Mutating a nanobody against an Achromobacter response regulator

The starting design is a 117-residue nanobody that lays its CDR3 loop along a strand of the target, a response regulator transcription factor from Achromobacter. All structures and binding outcomes here are computed predictions, not experimental measurements.

Target sequence: MRILLVDDDIATAELIAECLTLEDGVTVDIASTGSDALRACLKFQPDTVLLDVELPDISGLELASQITALCPDARIVVLSGLASNHGMNNLPPDVDAYLVKPIDFEVLHEHILR

Starting design: QVQLVESGGGLVQSGDSLRLSCTASGRTSLIDTMGWYRQAPGKRRELVADISDGGITNYADSVKGRFTISRDNTKDTVYLQMNSLKPEDTAVYYCNAADESVEFYYWGKGTQVTVSS

This is the structural model for those sequences.
């Protein structure tokens, strides 16, 4: 499984990537901006994209549609600190799942990897 | 991993009825609440109705008395019976499922419902 993690908080992203790579056959690449994420989609060809809503150059919600155009087979999971229905009300049509931050690694493992 | 697949959308006339279905597949034991959201062009996605694993229902005010949500846990399927349809009900209807901790949400690709006057 190839996972692209899009998050501008590098320290958090590296911890999440370490957790995910404990599973055999999982490879993780990290992008810290929307433009880096689009380049990584073409090069890395992820099976799953974990996409933070808050990025420095573009909203992760707007980025999701662009990623779907480049990687139509990739599963898109949005990560958001918005625990309300407000975050879900703004989801673009191609988002497959939504995970509330702070990320619980057991929830991430159960829902993404298993 | 859970996948949600909607069916039952279509074009109908004002006053008609329509029944939507959504079936969950994969690790469906992870799911607690299932339901329906809708999004009309230029509008935000809004909750229509949901139902818990235990059968507790919740409805948007705009659909109360016209729509009924139900669930068959043996088939991992949720249904939305839509009666007395109005042009205002025209939208893409998305199936949604949430885990027990309400931290992880799954979305279907949506099914179009169009109600002509």
């Amino acid at each position: 499984m190839r996972i692209l993690l899009v998050d501008d908080d590098i320290a958090t992203a590296e911890l999440i990537a370490e957790c995910l790579t404990l599973e055999d056959g999982v490879t993780v690449d990290i992008a810290s901006t929307g433009s880096d994420a689009l380049r990584a989609c073409l090069k890395f060809q992820p099976d799953t994209v974990l996409l933070d809503v808050e990025l420095p150059d573009i909203s992760g919600l707007e980025l999701a549609s662009q990623i779907t155009a480049l990687c139509p087979d990739a599963r898109i999971v949005v990560l958001s600190g918005l625990a309300s229905n407000h975050g879900m009300n703004n989801l673009p049509p191609d988002v497959d799942a939504y995970l509330v931050k702070p990320i619980d690694f057991e929830v991430l493992h159960e829902h993404i990897l298993r | 991993q859970v996948q949600l697949v909607e069916s039952g959308g279509g074009l109908v006339q004002s006053g008609d009825s329509l029944r939507l279905s959504c079936t969950a597949s994969g690790r469906t034991s992870l799911i607690d609440t299932m339901g329906w959201y809708r999004q009309a062009p230029g509008k935000r996605r809004e909750l229509v109705a949901d139902i818990s694993d235990g059968g507790i229902t919740n409805y948007a005010d705009s659909v109360k008395g016209r729509f009924t949500i139900s669930r068959d846990n043996t088939k991992d399927t949720v249904y939305l019976q839509m009666n007395s349809l109005k042009p205002e009900d025209t939208a893409v209807y998305y199936c949604n499922a949430a885990d027990e901790s309400v931290e992880f949400y799954y979305w279907g690709k949506g099914t179009q419902v169009t109600v002509s006057s």

Numbering runs sequentially along each chain, not by an antibody scheme. Binder E103, Y105 and W107 form backbone hydrogen bonds with target V100, Y98 and D96, respectively, while binder F104 lies between the target's strands and a helix. From CDR1, R27 and L30 reach that helix around target E110. In the framework, R44 and R45 meet target N90 and N89, and K109 forms a salt bridge with target D96. Each round mutates the incumbent, the best binder design so far.

Round 1. Is binding increased, decreased or unchanged by R27→W + E103→I + F104→Y? Prediction: Greatly decreased. In the starting design, R27 pairs with target E110, E103 touches target V107, and F104 fills a largely nonpolar patch. The variant cannot be placed reliably on the target, and no single mutation can be blamed.

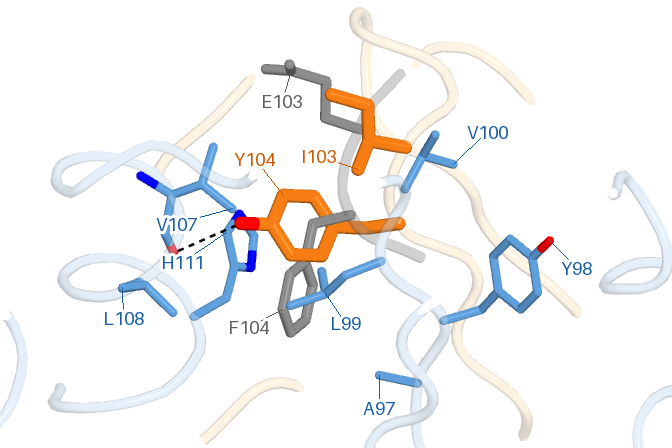
F104→Y and E103→I are shown near target L99, V100, V107 and H111, with old side chains gray, new ones orange and target residues blue. Throughout, dashed lines are the polar contacts of just the one model drawn; the text counts only contacts that most of the models share.

Round 2. Does R27→F + S101→Q + Y105→F favour or disfavour binding? Prediction: It strongly disfavours binding. The mutations remove the charge that pairs with target E110 and the hydroxyl of the ring lying on target M88 and Y98; binder S101 has no stable partner. No dependable complex emerges, and the three effects cannot be separated.

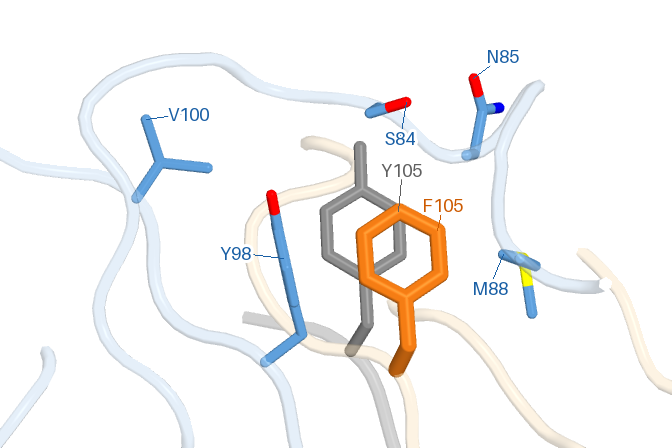
Y105→F is shown with target N85, M88 and Y98.

Round 3. Does E103→G improve complementarity at the interface? Prediction: Yes, binding improves greatly. Glycine keeps the backbone hydrogen bond to target V100 and removes a negative charge close to target D104. Binder V102 now rests against target V107, which positions 103 and 104 no longer touch. Relief of repulsion or crowding plausibly outweighs some lost CDR1 contact with target E110. This variant becomes the incumbent.

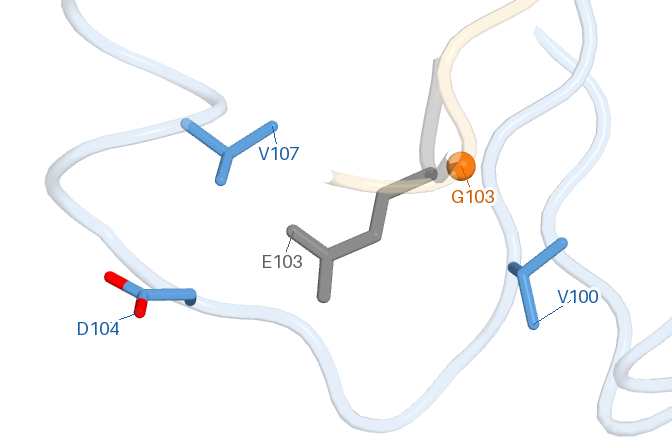
E103→G is shown with target V100, D104 and V107.

Round 4. Does S29→D + E100→R + Y106→N make a better or a worse binder? Prediction: A better binder. In CDR3, Y106 packs against and hydrogen-bonds to target H111, whereas asparagine bonds to target R75. Binder R27 and L30 also regain their lost contacts with target E110. Binder positions 29 and 100 have no lasting contact before or after. The credit cannot be divided, and all three mutations carry forward.

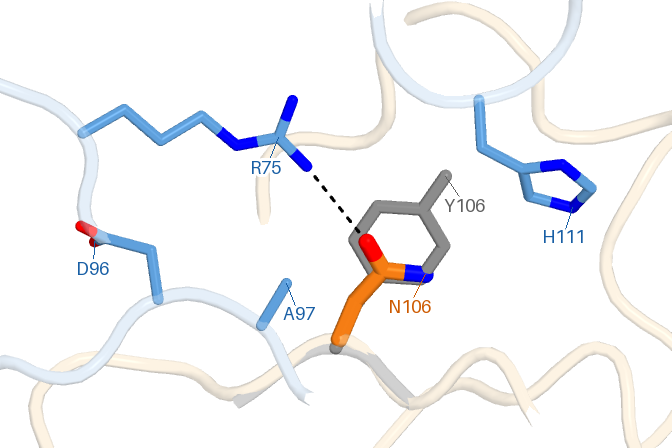
Y106→N is shown with target R75, D96 and H111.

Round 5. How should the effect of Y105→G on binding be classified? Prediction: Sharply decreased. This CDR3 tyrosine lies against target M88 and Y98, and with glycine no trustworthy binding arrangement is found. Losing the ring probably costs that packing, and the added flexibility may loosen the backbone pairing.

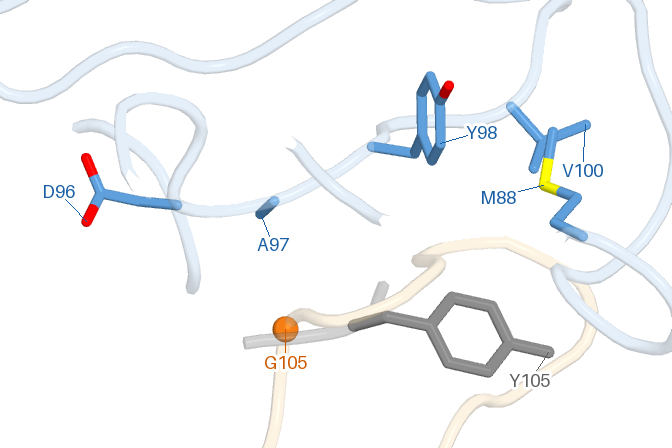
Y105→G is shown with target M88, Y98 and V100.

Round 6. Is binding favoured or disfavoured by F104→L? Prediction: It is disfavoured. Phenylalanine reaches from CDR3 to target V77, A97, L99, H111 and I112, of which leucine retains only L99 and H111. Although still hydrophobic, the smaller side chain seems to underfill the site.

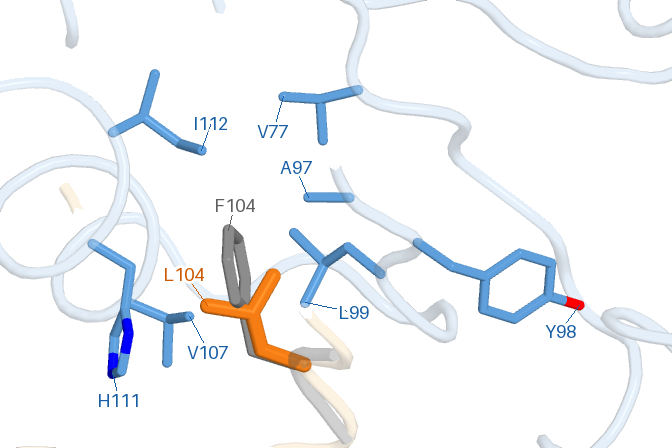
F104→L is shown among target V77, A97, L99, H111 and I112.

Round 7. Does Y105→L improve the fit to the target? Prediction: No, binding worsens greatly. The variant has no convincing placement. Hydrophobicity alone appears insufficient against target M88 and Y98, perhaps because branched leucine cannot reproduce the flat face of tyrosine.

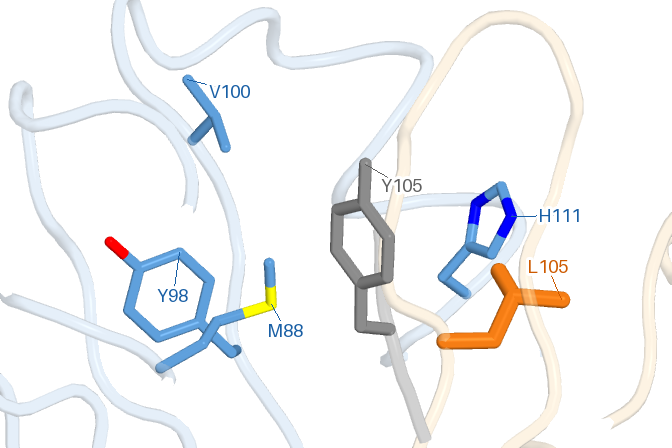
Y105→L, laid onto the earlier design's pose, is shown with target M88 and Y98.

Round 8. Would you expect a better or a worse binder from G103→E? Prediction: A much worse binder. Restoring glutamate preserves the backbone bond to target V100 and adds packing on target V107, but again brings like charges together at target D104. Binder Q1, R27 and R45 each lose some contact as well. The result mirrors round 3.

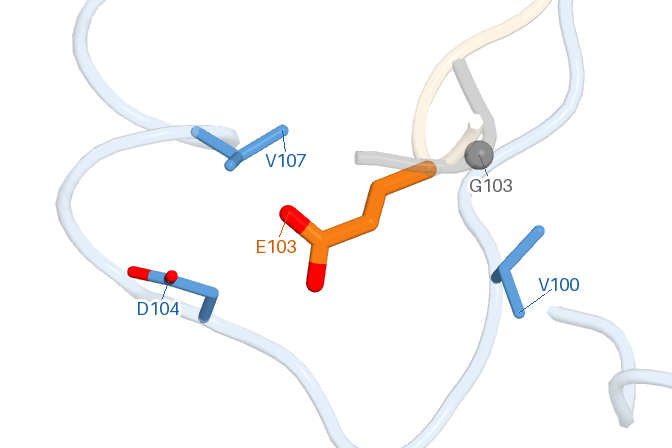
G103→E is shown with target V100, D104 and V107.

Round 9. Does L30→E leave binding increased, decreased or unchanged? Prediction: Greatly decreased. This CDR1 leucine rests on target E110 and H111. The variant's position is uncertain, but a reasonable inference is that glutamate trades nonpolar packing for repulsion from target E110.

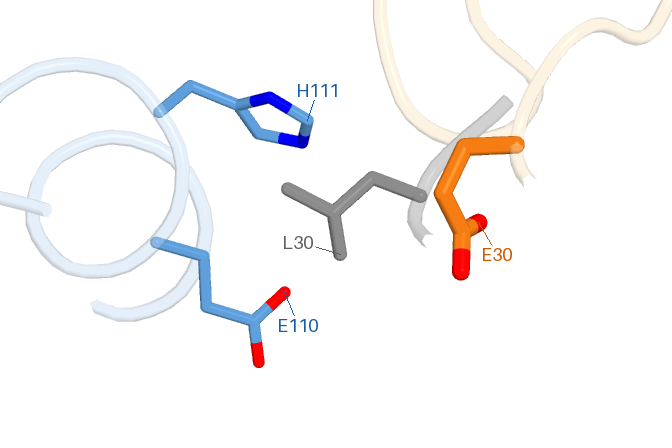
L30→E is shown beside target E110 and H111.

Round 10. Does R27→Y work for or against binding? Prediction: It disfavours binding. Tyrosine hydrogen-bonds to target E110 and R114, still packs against the latter, and removes the like charge beside it. However, arginine's salt bridge to target E110 is gone, which suggests that the charge pair is worth more than these neutral bonds.

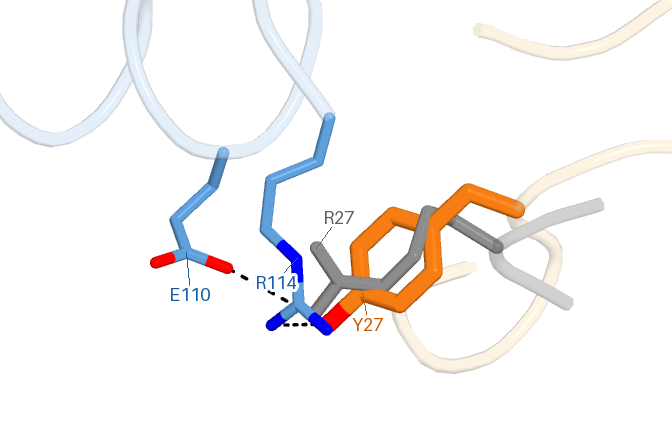
R27→Y is shown beside target E110 and R114.

Round 11. Is the interface more complementary with G103→L? Prediction: No, binding worsens greatly. Glycine pairs with the backbone of target V100, whereas the leucine variant yields no reliable complex. Since leucine is neutral, charge cannot be the whole explanation at this position; bulk or backbone freedom probably matters too.

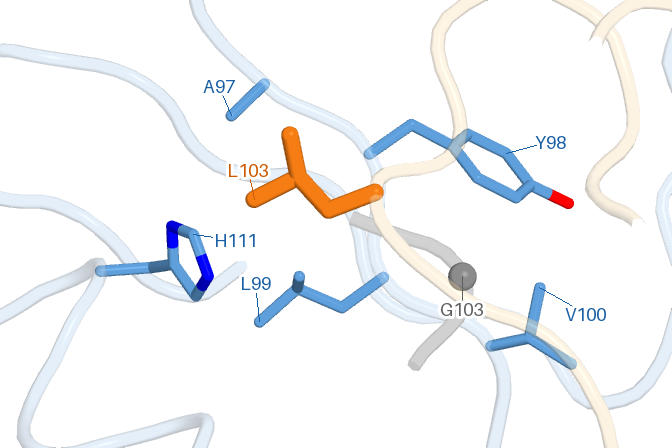
G103→L is shown with target Y98, L99 and V100.

Round 12. Is the binder better or worse with G103→D? Prediction: A worse binder. The backbone bond to target V100 survives. Binder F104 replaces V102 against target V107, and binder R45 gains contact with target L91, but binder R27 loses its bond to the backbone of target E110. Aspartate costs less than glutamate or leucine, consistent with a preference for small residues here.

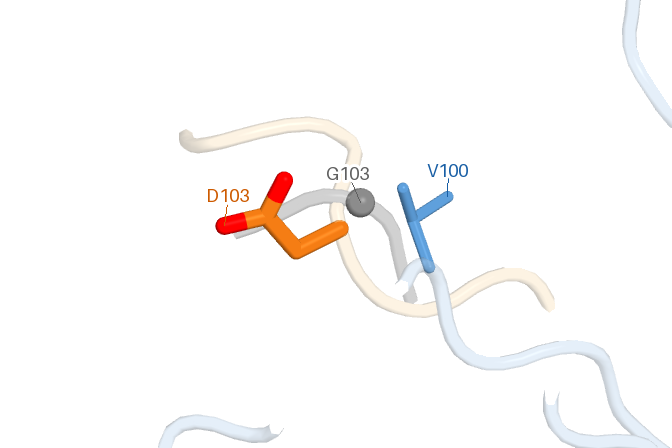
G103→D is shown beside target V100.

Round 13. Is binding increased, decreased or unchanged by F104→Q? Prediction: Sharply decreased. The ring that contacts target V77, A97, L99, H111 and I112 gives way to a polar amide, and the variant cannot be positioned with confidence. Burying an amide among mostly nonpolar groups is probably costly.

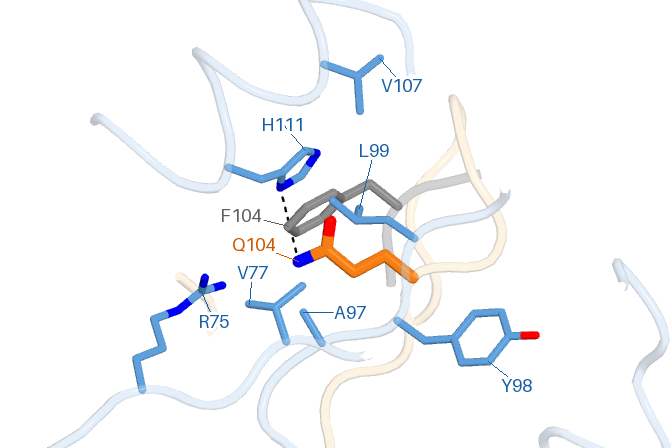
F104→Q is shown among target V77, A97, L99 and H111.

Round 14. Does S101→K favour or disfavour binding? Prediction: It favours binding. Neither serine nor lysine holds a steady contact from this CDR3 position, so the contacts do not explain the gain. Longer-range attraction to the acidic target is one possibility. K101 joins the incumbent.

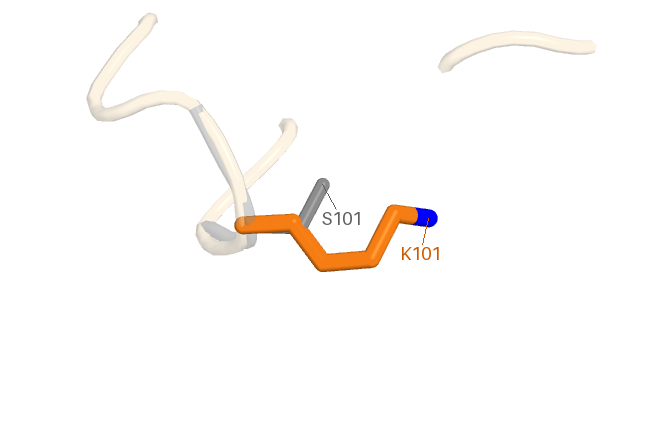
S101→K is shown with no target residue close enough to draw.

Round 15. Does Y105→Q improve complementarity with the target? Prediction: No, binding worsens greatly. Glutamine still touches target M88 and keeps the backbone bond to target Y98, but no longer packs against that residue. This points to the aromatic contact as an important part of what tyrosine supplies.

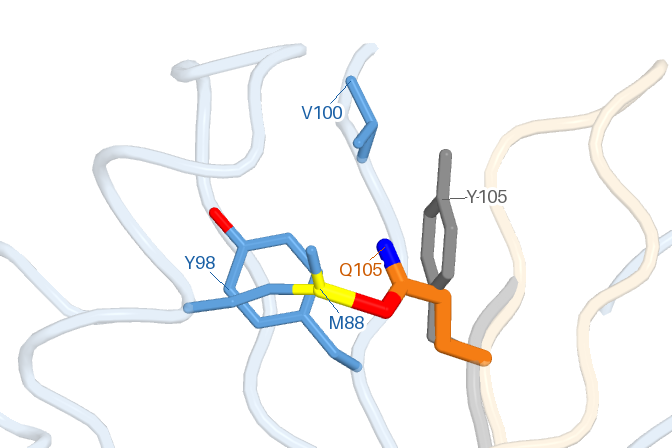
Y105→Q is shown with target M88, Y98 and V100.

Round 16. Does R27→S + D99→I + F104→W give a better or a worse binder? Prediction: A much worse binder. Serine cannot form the salt bridge to target E110, isoleucine lacks the polar side chain of D99, a CDR3 residue that hydrogen-bonds to target H111, and tryptophan may crowd the phenylalanine site. With no credible bound structure, the share of each remains unknown.

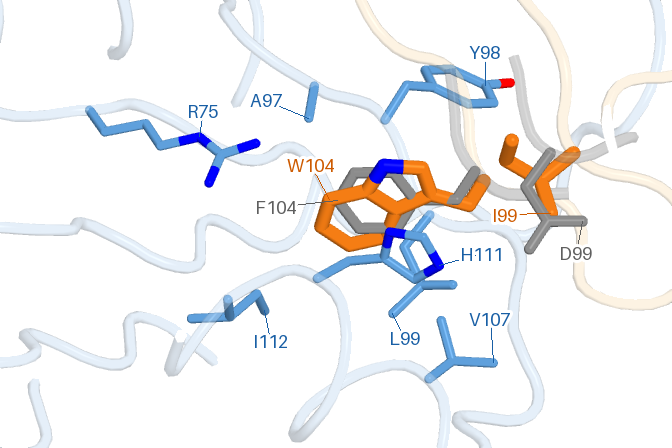
F104→W and D99→I are shown with target A97, L99, H111 and I112.

Round 17. How would you classify the effect of R27→S + F104→L + Y105→G on binding? Prediction: Greatly decreased. Side chains facing target E110, L99 and Y98 all shrink, and no reliable placement results. That agrees with rounds 5 and 6, where Y105→G and F104→L each do harm alone.

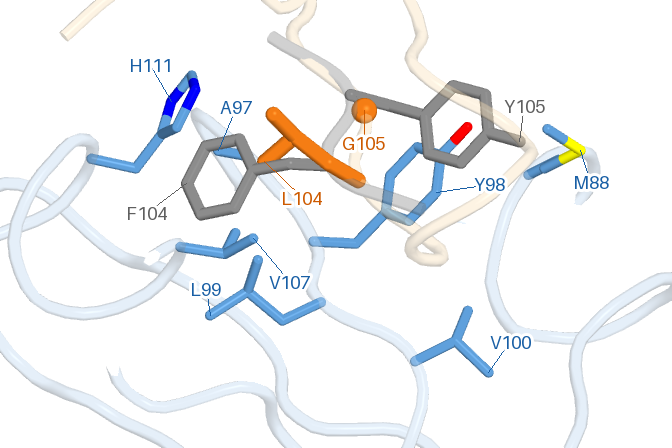
F104→L and Y105→G are shown with target M88, Y98, L99 and H111.

Round 18. Is binding favoured or disfavoured by F104→Y? Prediction: It is disfavoured. Tyrosine adds hydrogen bonds to target R75 and the backbone of target H111, but loses contact with target V77. Binder Q1 also stops packing against target R75 and I112. The new bonds apparently fail to repay the disturbed packing and the cost of burying a hydroxyl.

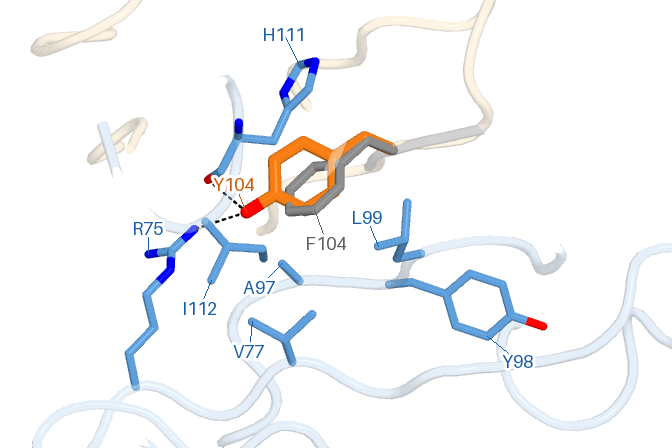
F104→Y is shown among target R75, V77, H111 and I112.

Round 19. Does L30→Y improve the fit at the interface? Prediction: No, binding worsens greatly. Leucine lies against target E110 and H111, while the tyrosine variant has no well-defined position. The larger ring may not fit against this helix.

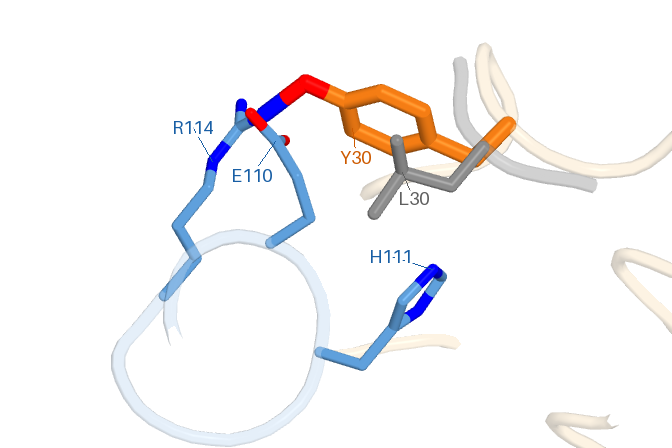
L30→Y is shown beside target E110, H111 and R114.

The best design overall is the incumbent from round 14, carrying S29→D + E100→R + S101→K + E103→G + Y106→N. Its interface is modelled with confidence, and it is predicted to bind far better than the starting design.

Final design: QVQLVESGGGLVQSGDSLRLSCTASGRTDLIDTMGWYRQAPGKRRELVADISDGGITNYADSVKGRFTISRDNTKDTVYLQMNSLKPEDTAVYYCNAADRKVGFYNWGKGTQVTVSS

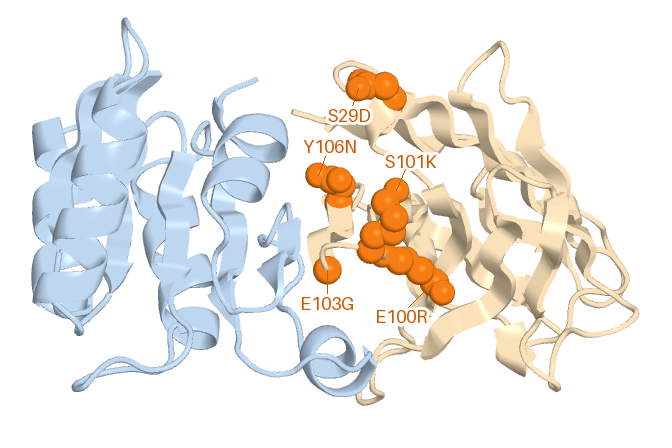
The whole final complex is shown with the target pale blue, the binder pale orange and side chains that differ from the start as orange spheres.

The predictions favour a binder that pairs its backbone with target V100, Y98 and D96 through positions 103, 105 and 107, and anchors that pairing with aromatic side chains. Binder position 104 does best with phenylalanine, which spans the patch around target V77, L99 and I112, and position 105 with tyrosine against target M88 and Y98. Position 103 prefers glycine. In CDR1, the predictions favour arginine at 27 for its salt bridge to target E110, and a medium-sized nonpolar leucine at 30. Binder K101 helps without a steady contact, while D29, R100 and N106 are supported only as a group. The framework contacts, including those of W107 and K109, go untested.

The changes to avoid, by these predictions, are bulk or negative charge at 103, smaller or more polar residues at 104, loss of the ring at 105, loss of the positive charge at 27, and an acid or a large ring at 30. Extra hydrogen bonds should not be expected to make up for lost packing or a lost salt bridge on this surface.